Interviewer: The target is lipopolysaccharide core heptose(I) kinase RfaP from Pseudomonas: GAGQEWVAIQRLQALGVPTMTAVAFGEKGSNPADQYSFIITQELTPIISLEDLTLDWVKQPPVPAIKHALTLELARTVGAMHRGGVNHRDCYLCHFLLHTDRPISVDNLKLSVIDLHRAQVRATIPVRWRNKDLAGLYYSALEIGLTQRDKLRFPKAY

The starting minibinder is: MEDKTYLVKVDIGLRISEEEVREEVEEMVREVFGSDDLEIKIWIRPEDGFYRARLRVREKKEN

Backbone model:
């Protein structure tokens, strides 16, 4: 819900993990039938999601150095999130946004995490929840043309 | 001068029409942003189990 997303955004920002800027959160309605909650965030722009970025990678492979750097940056981002006590629960490529207000180059990649409405914030993440996030991420990347060597780079930077 | 875009996610309790969501979003926008110095455009669409609104907020020009 909106409250979970609000808390998760605050935690990620406190950890230095790039994410949305939350502007407001609230609940309205006086009885259960009319109650609702809302969250307002500043939209991240300009960006491209990793799902969209990688859409044509099989047909038009990227420069290998860029693919390598993105893998490392994604691993660092997910690792920092998990070490900070946040499991995403919808951890897929489409929820990692690459900032495009800068040239896409090996040394200039910034990823922001979005869509935290199901995220859980804890002191320490149980291993099974961490693994569910990682499995979801792997499944979202199955058809983008990664080699086995590419896939092995992720755990080393995680 | 750049536009600022915001996303609103509204979790629906039970039953609420798109028009009711629009009214609530417009009221929330007035409460959060104020309105006299800002031009605000709102687009609303249904999602699975909730509504999503995109807001574009601009400073009004001085004459």
């Amino acid at each position: 819900g909106a409250g979970q997303e609000w808390v998760a955004i605050q935690r990620l920002q406190a950890l230095g993990v790039p994410t949305m800027t939350a502007v407001a959160f609230g609940e309205k309605g006086s009885n259960p039938a009319d109650q609702y909650s809302f969250i307002i965030t500043q939209e991240l722009t300009p960006i491209i999601s990793l799902e969209d970025l990688t859409l044509d990678w099989v047909k038009q492979p990227p420069v290998p150095a860029i693919k390598h750097a993105l893998t490392l940056e994604l691993a660092r981002t997910v690792g920092a999130m998990h070490r900070g006590g946040v499991n995403h629960r919808d951890c897929y490529l489409c929820h990692f946004l690459l900032h495009t207000d800068r040239p896409i180059s090996v040394d200039n990649l910034k990823l922001s995490v979005i869509d935290l409405h199901r995220a859980q914030v804890r002191a320490t993440i149980p291993v099974r929840w961490r693994n569910k996030d990682l499995a979801g991420l792997y499944y979202s990347a199955l058809e983008i043309g990664l080699t086995q060597r590419d896939k092995l780079r992720f755990p080393k930077a995680y | 001068m750049e536009d600022k875009t915001y996303l609103v996610k509204v979790d629906i309790g039970l039953r609420i029409s798109e028009e009711e969501v629009r009214e609530e979003v417009e009221e929330m926008v007035r409460e959060v942003f104020g309105s006299d110095d800002l031009e605000i455009k709102i687009w609303i669409r249904p999602e699975d189990g909730f509504y999503r609104a995109r807001l574009r907020v601009r400073e009004k020009k001085e004459n």

Designer: Every structure and effect here is predicted, and none comes from measurement.

Interviewer: Is the binder substitution E27R a downgrade from the starting design?

Designer: No, it is predicted to be essentially a lateral move. Glu27, on the binder's first helix, only grazes the target's Lys28. Arginine puts a like charge near that lysine, apparently at little cost. The starting design remains the current lead.

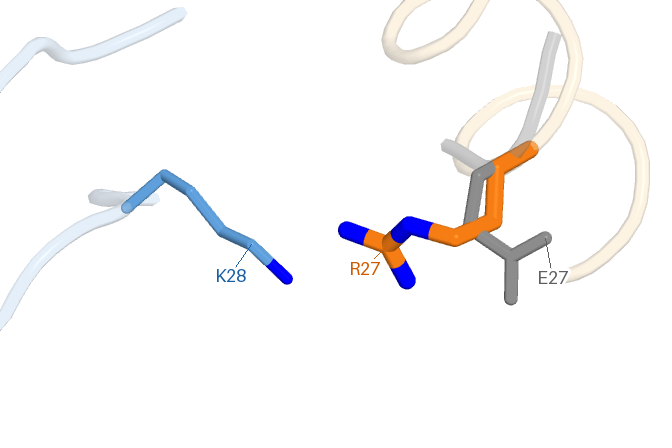
E27R beside target Lys28, with the old side chain gray, the new one orange and target residues blue. Each close-up shows one of several predicted models, with close polar atoms joined by dashes; a bond that most other predictions lack is treated as absent in the text.

Interviewer: After Y6I, does binding go down?

Designer: Yes, predicted binding falls sharply. Tyr6, on the binder's first strand, rests against the target's Val23, Ile40, Thr41 and Gln42. With isoleucine, no reliable binding arrangement emerges. A smaller, branched side chain probably cannot cover the surface that the aromatic ring does, so Tyr6 stays.

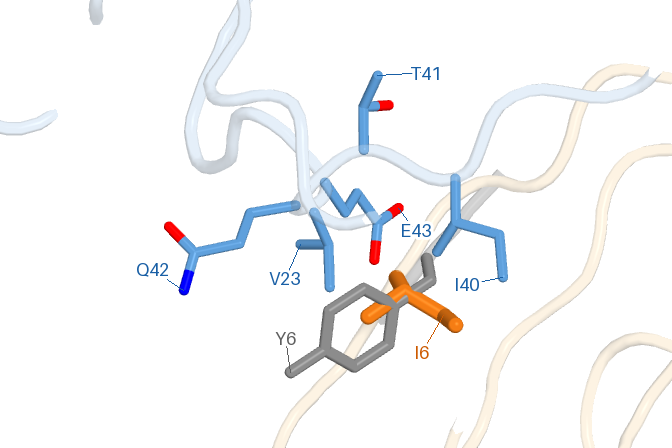
Y6I with target Val23 and Ile40 through Glu43.

Interviewer: Is G13T likely to gain or lose affinity?

Designer: It is predicted to gain a great deal. Gly13, in the loop after the first strand, makes a backbone hydrogen bond with the target's Gln35. Threonine keeps it and adds another to that residue's backbone, which may secure the end of the strand. Binder Phe33 also settles against target Ile40, though binder Glu24 loses its hydrogen bond to target Tyr36. This becomes the current lead.

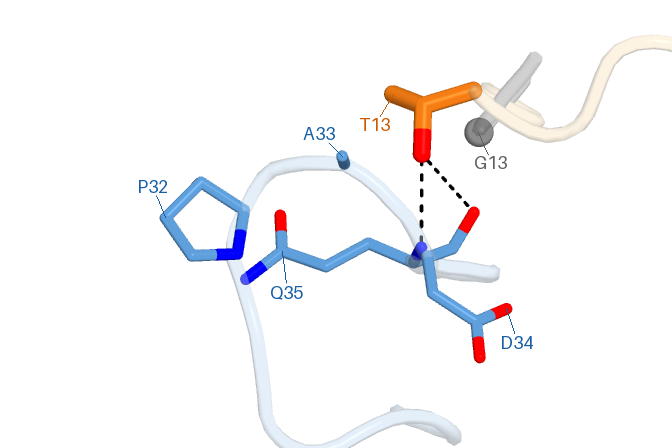
G13T with target Pro32 through Gln35.

Interviewer: Does K4R+Y6K+L14M+F33I improve on that?

Designer: No, predicted binding declines steeply, with no dependable docking. In the current lead, binder Lys4 touches target Gln42, Leu14 touches Asp34, and both Tyr6 and Phe33 lie against Ile40. Losing those aromatic rings is a plausible cause, given Y6I, but the substitutions are not separated.

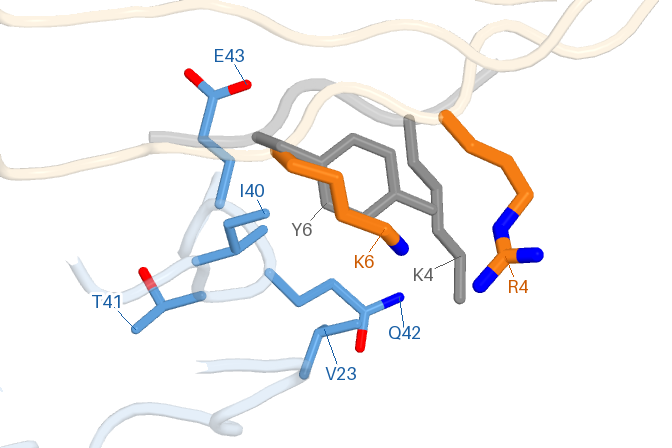
Y6K and K4R with target Val23 and Ile40 through Glu43.

Interviewer: Would V8I+K9R+E24D+V25P bind better or worse?

Designer: Far worse, by prediction, and its placement is uncertain. It disturbs binder Val8, which contacts target Ile40, and Lys9, which forms salt bridges with target Glu5 and Asp115. Binder positions 24 and 25 lie near target Tyr36, within a helix that proline could distort. Any of these might be responsible.

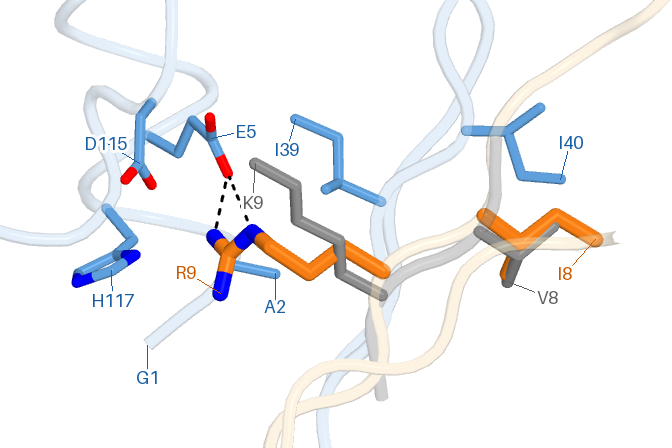
K9R and V8I near target Glu5, Ile39, Ile40 and Asp115.

Interviewer: Would you expect T5K+K9I+M28V to help the binder engage?

Designer: No, it should hinder engagement badly, and no convincing complex is predicted. Binder Thr5 normally pairs with the backbone of target Glu43, and Met28 leans on target Phe38. Valine has less reach than methionine, and isoleucine cannot make the salt bridges of Lys9, but I cannot single out a cause.

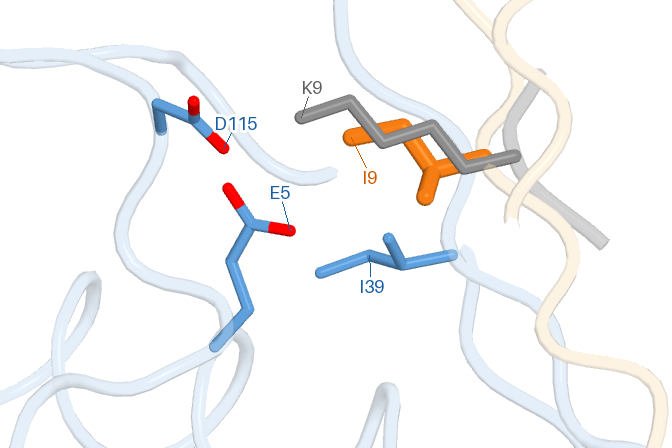
K9I with target Glu5, Ile39 and Asp115.

Interviewer: Should D11E count as a downgrade?

Designer: Yes, a predicted downgrade. Both residues make the backbone hydrogen bond from the binder's first strand to target Ser37, and the longer glutamate also reaches target Gly1. Those contacts do not explain the decline. The G13T variant remains the current lead.

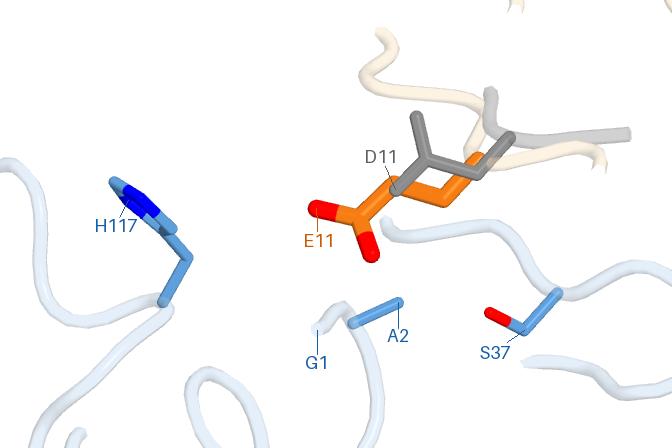
D11E with target Gly1, Ala2, Ser37 and His117.

Interviewer: Does binding drop after Y6V+L7R+K9R+F33T?

Designer: Yes, it is predicted to drop heavily, with no trustworthy bound structure. The variant alters binder Leu7, which pairs with target Thr41 and touches Glu43, as well as Lys9. It also removes both aromatic rings from target Ile40. That fits a need for tyrosine at position 6 without isolating it.

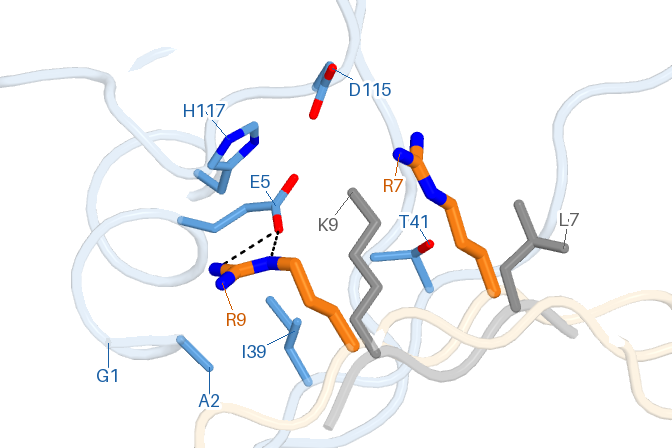
K9R and L7R near target Glu5, Ile39, Thr41 and Asp115.

Interviewer: Is K4F+M28F+R56Y likely to gain or lose affinity?

Designer: It is predicted to lose a lot. Binder Phe28 spreads beyond target Phe38 onto Phe25, Gly26 and Ile40. However, the binder gives up Lys4's contact with Gln42, Arg56's salt bridge with Glu43 and Thr13's hydrogen bonds with Gln35. The bulky ring might shift the binder, so wider contact at one site need not mean a better overall fit.

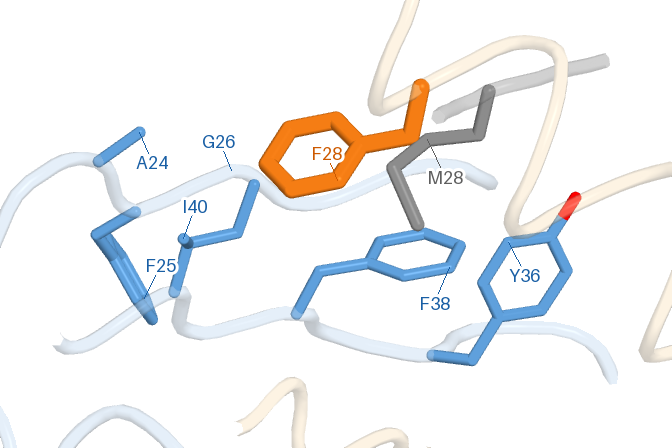
M28F with target Phe25, Gly26, Phe38 and Ile40.

Interviewer: Does T5F+K9F+M28I improve binding?

Designer: Yes, predicted binding improves, and this becomes the current lead. Binder Phe5 preserves the contacts with target Glu43. Phe9 keeps the backbone bond to Ile39 and trades lysine's salt bridges for packing against Gly1, Ala2 and His117. Ile28 touches both Tyr36 and Phe38. These positions fared badly with Lys, Ile and Val, so side-chain identity matters, although the credit belongs to the set. Evidently the Lys9 salt bridges are dispensable.

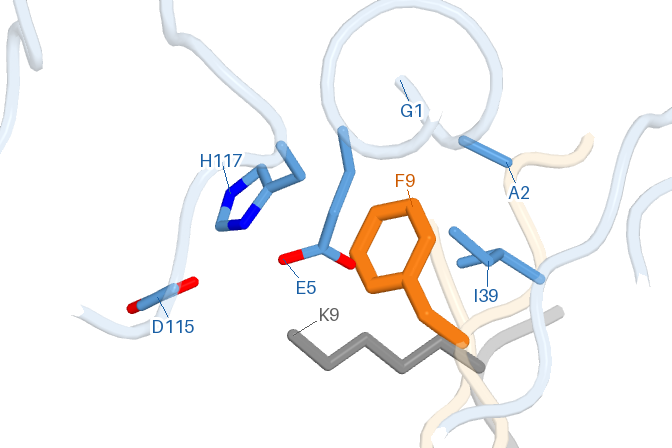
K9F near target Gly1, Ala2, Ile39 and His117.

Interviewer: Would L7Q+V10G+E24K+I28L bind better or worse?

Designer: Neither, as predicted binding is about the same. Binder Gln7 keeps the backbone bond to target Thr41 and adds a hydrogen bond to Glu43, while Leu28 contacts Phe38 and Ile40. Gly10 and Lys24 give up the packing against target Tyr36. Gains and losses may cancel, and the current lead stands.

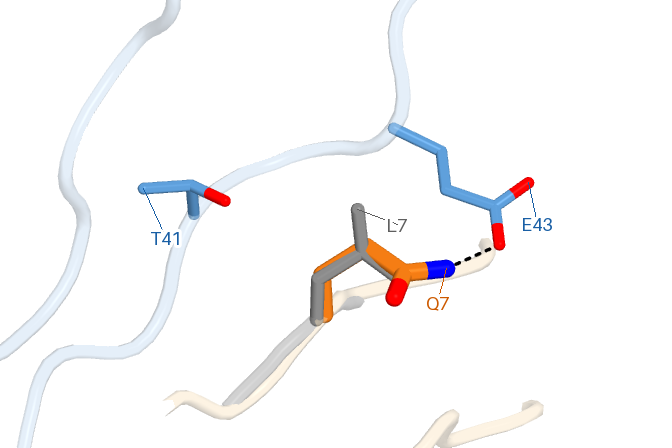
L7Q with target Thr41 and Glu43.

Interviewer: Would you expect I16L+E26R+V32G to help?

Designer: No, it is predicted to hinder engagement severely. Leu16, in a binder loop, picks up target Tyr36, and position 26 makes no lasting contact either way. Glycine removes Val32's packing against target Ala24 and Ile40, and neighboring Phe33 also loses Ile40. I suspect V32G, since glycine both strips a hydrophobic contact and tends to loosen helices.

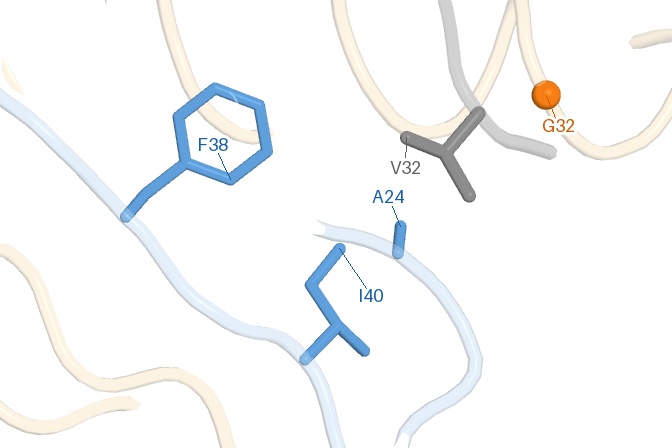
V32G with target Ala24, Phe38 and Ile40.

Interviewer: Is D11E+I12F+E27Y+E31M a downgrade?

Designer: No, it is a predicted upgrade and becomes the current lead. Binder Glu11 keeps the backbone bond to target Ser37, and Phe12 lies against Tyr36, as isoleucine did. Tyr27 and Met31 surrender salt bridges with target Lys28 and only brush Tyr36. Meanwhile, binder Val10 and Val32 gain contact with Phe38, and Thr13 recovers a backbone bond to Gln35 that had lapsed. D11E was unfavorable alone, so the other substitutions may outweigh it or change its setting.

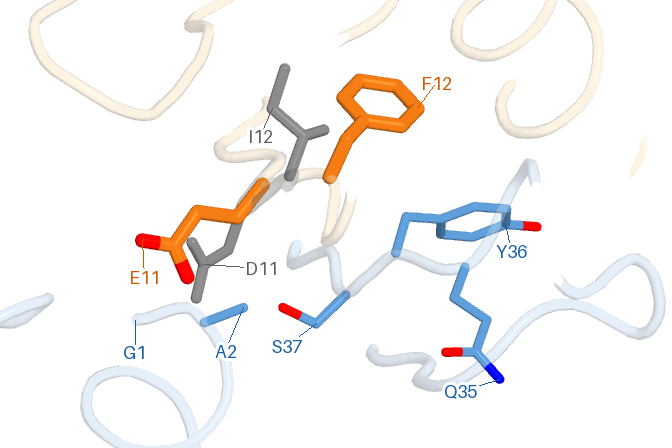
D11E and I12F near target Gln35, Tyr36 and Ser37.

Interviewer: After F5I+V10A+L14R+E24K, does binding go down?

Designer: Yes, in the prediction it does. Binder Ile5 retains the contacts with target Glu43, Arg14 trades contact with Ala33 for a salt bridge to Asp34, and Lys24 touches Tyr36. Ala10 loses valine's packing against Tyr36 and Phe38. That may contribute, though glycine was tolerated there in another combination.

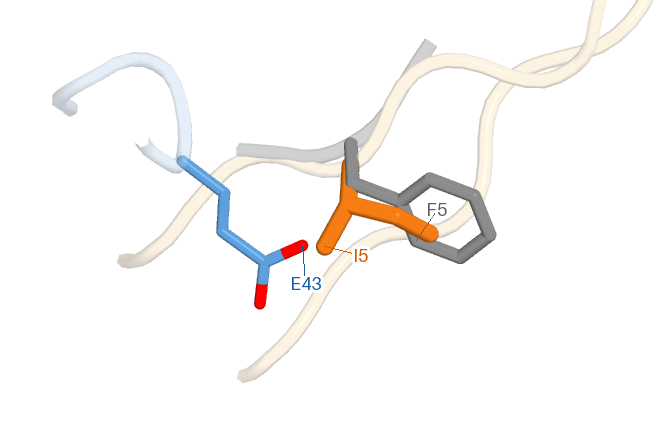
F5I beside target Glu43.

Interviewer: Is V10A+F12I+R15A likely to gain or lose affinity?

Designer: A large loss is predicted. Binder Ala10 touches target Phe38 but no longer Tyr36, Ile12 still meets Tyr36, and position 15 has no stable contact before or after. Elsewhere, binder Phe33 leaves target Ile40 and Phe50 leaves His117. Smaller side chains may let the binder shift, but the local changes hardly explain so large a decline.

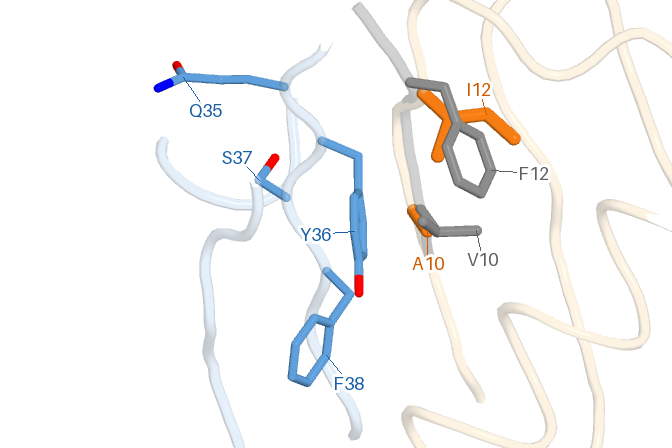
V10A and F12I with target Gln35 through Phe38.

Interviewer: Does L14R+E24L+A53L improve binding?

Designer: No, predicted binding declines. Binder Arg14 again forms a salt bridge with target Asp34, Leu24 removes a nearby like charge and touches Tyr36, and position 53 stays clear of the target. Yet binder Val10 and Val32 lose Phe38, and Ile28 loses Tyr36. Both variants with Arg14 fare worse, perhaps because drawing the loop toward Asp34 disturbs the hydrophobic packing.

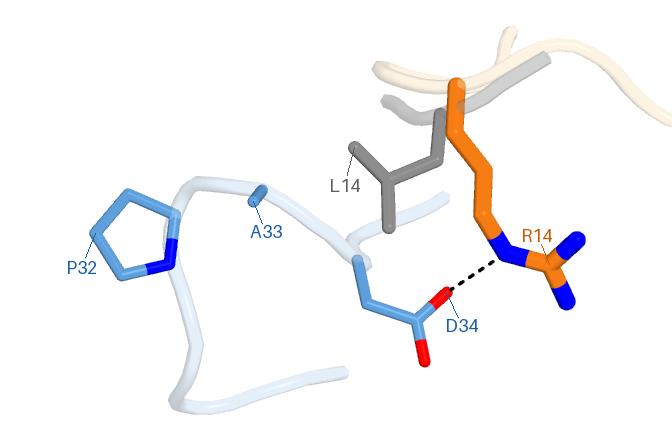
L14R with target Pro32, Ala33 and Asp34.

Interviewer: Which design is best overall?

Designer: The one carrying T5F+K9F+D11E+I12F+G13T+E27Y+M28I+E31M, which is predicted to bind far better than the start, with a confidently modelled interface: MEDKFYLVFVEFTLRISEEEVREEVEYIVRMVFGSDDLEIKIWIRPEDGFYRARLRVREKKEN

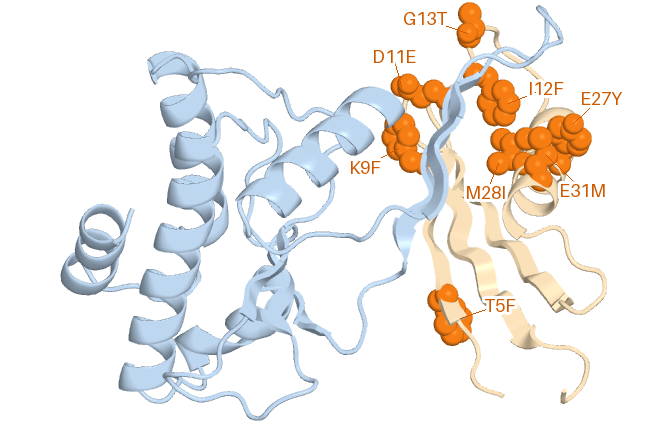
The final complex, with the target pale blue, the binder pale orange and side chains that differ from the start as orange spheres.

Interviewer: What does this target want from a binder?

Designer: The predictions favor a strand paired along the target's edge, with backbone bonds from binder positions 5, 7, 9, 11 and 13 to Glu43, Thr41, Ile39, Ser37 and Gln35. The clearest side-chain preferences, each tested alone, are tyrosine over isoleucine at 6 and threonine over glycine at 13.

They also favor hydrophobic cover for the target's Tyr36, Phe38 and Ile40, supplied by Val8, Val10 and Phe12 on the strand and Ile28, Val32 and Phe33 on the helix. Phe9 suits the surface by target Ile39 and His117. Most of that evidence comes from combined substitutions.

Binder Arg52 and Arg54 form salt bridges with target Asp115 and Glu43, but those to Glu5 and Lys28 appear expendable, and adding one to Asp34 brings no predicted net gain. Above all, the predictions argue against replacing Tyr6 and, less directly, against shrinking Val32 or Phe33, putting a bulky ring at 28 or introducing proline into the helix.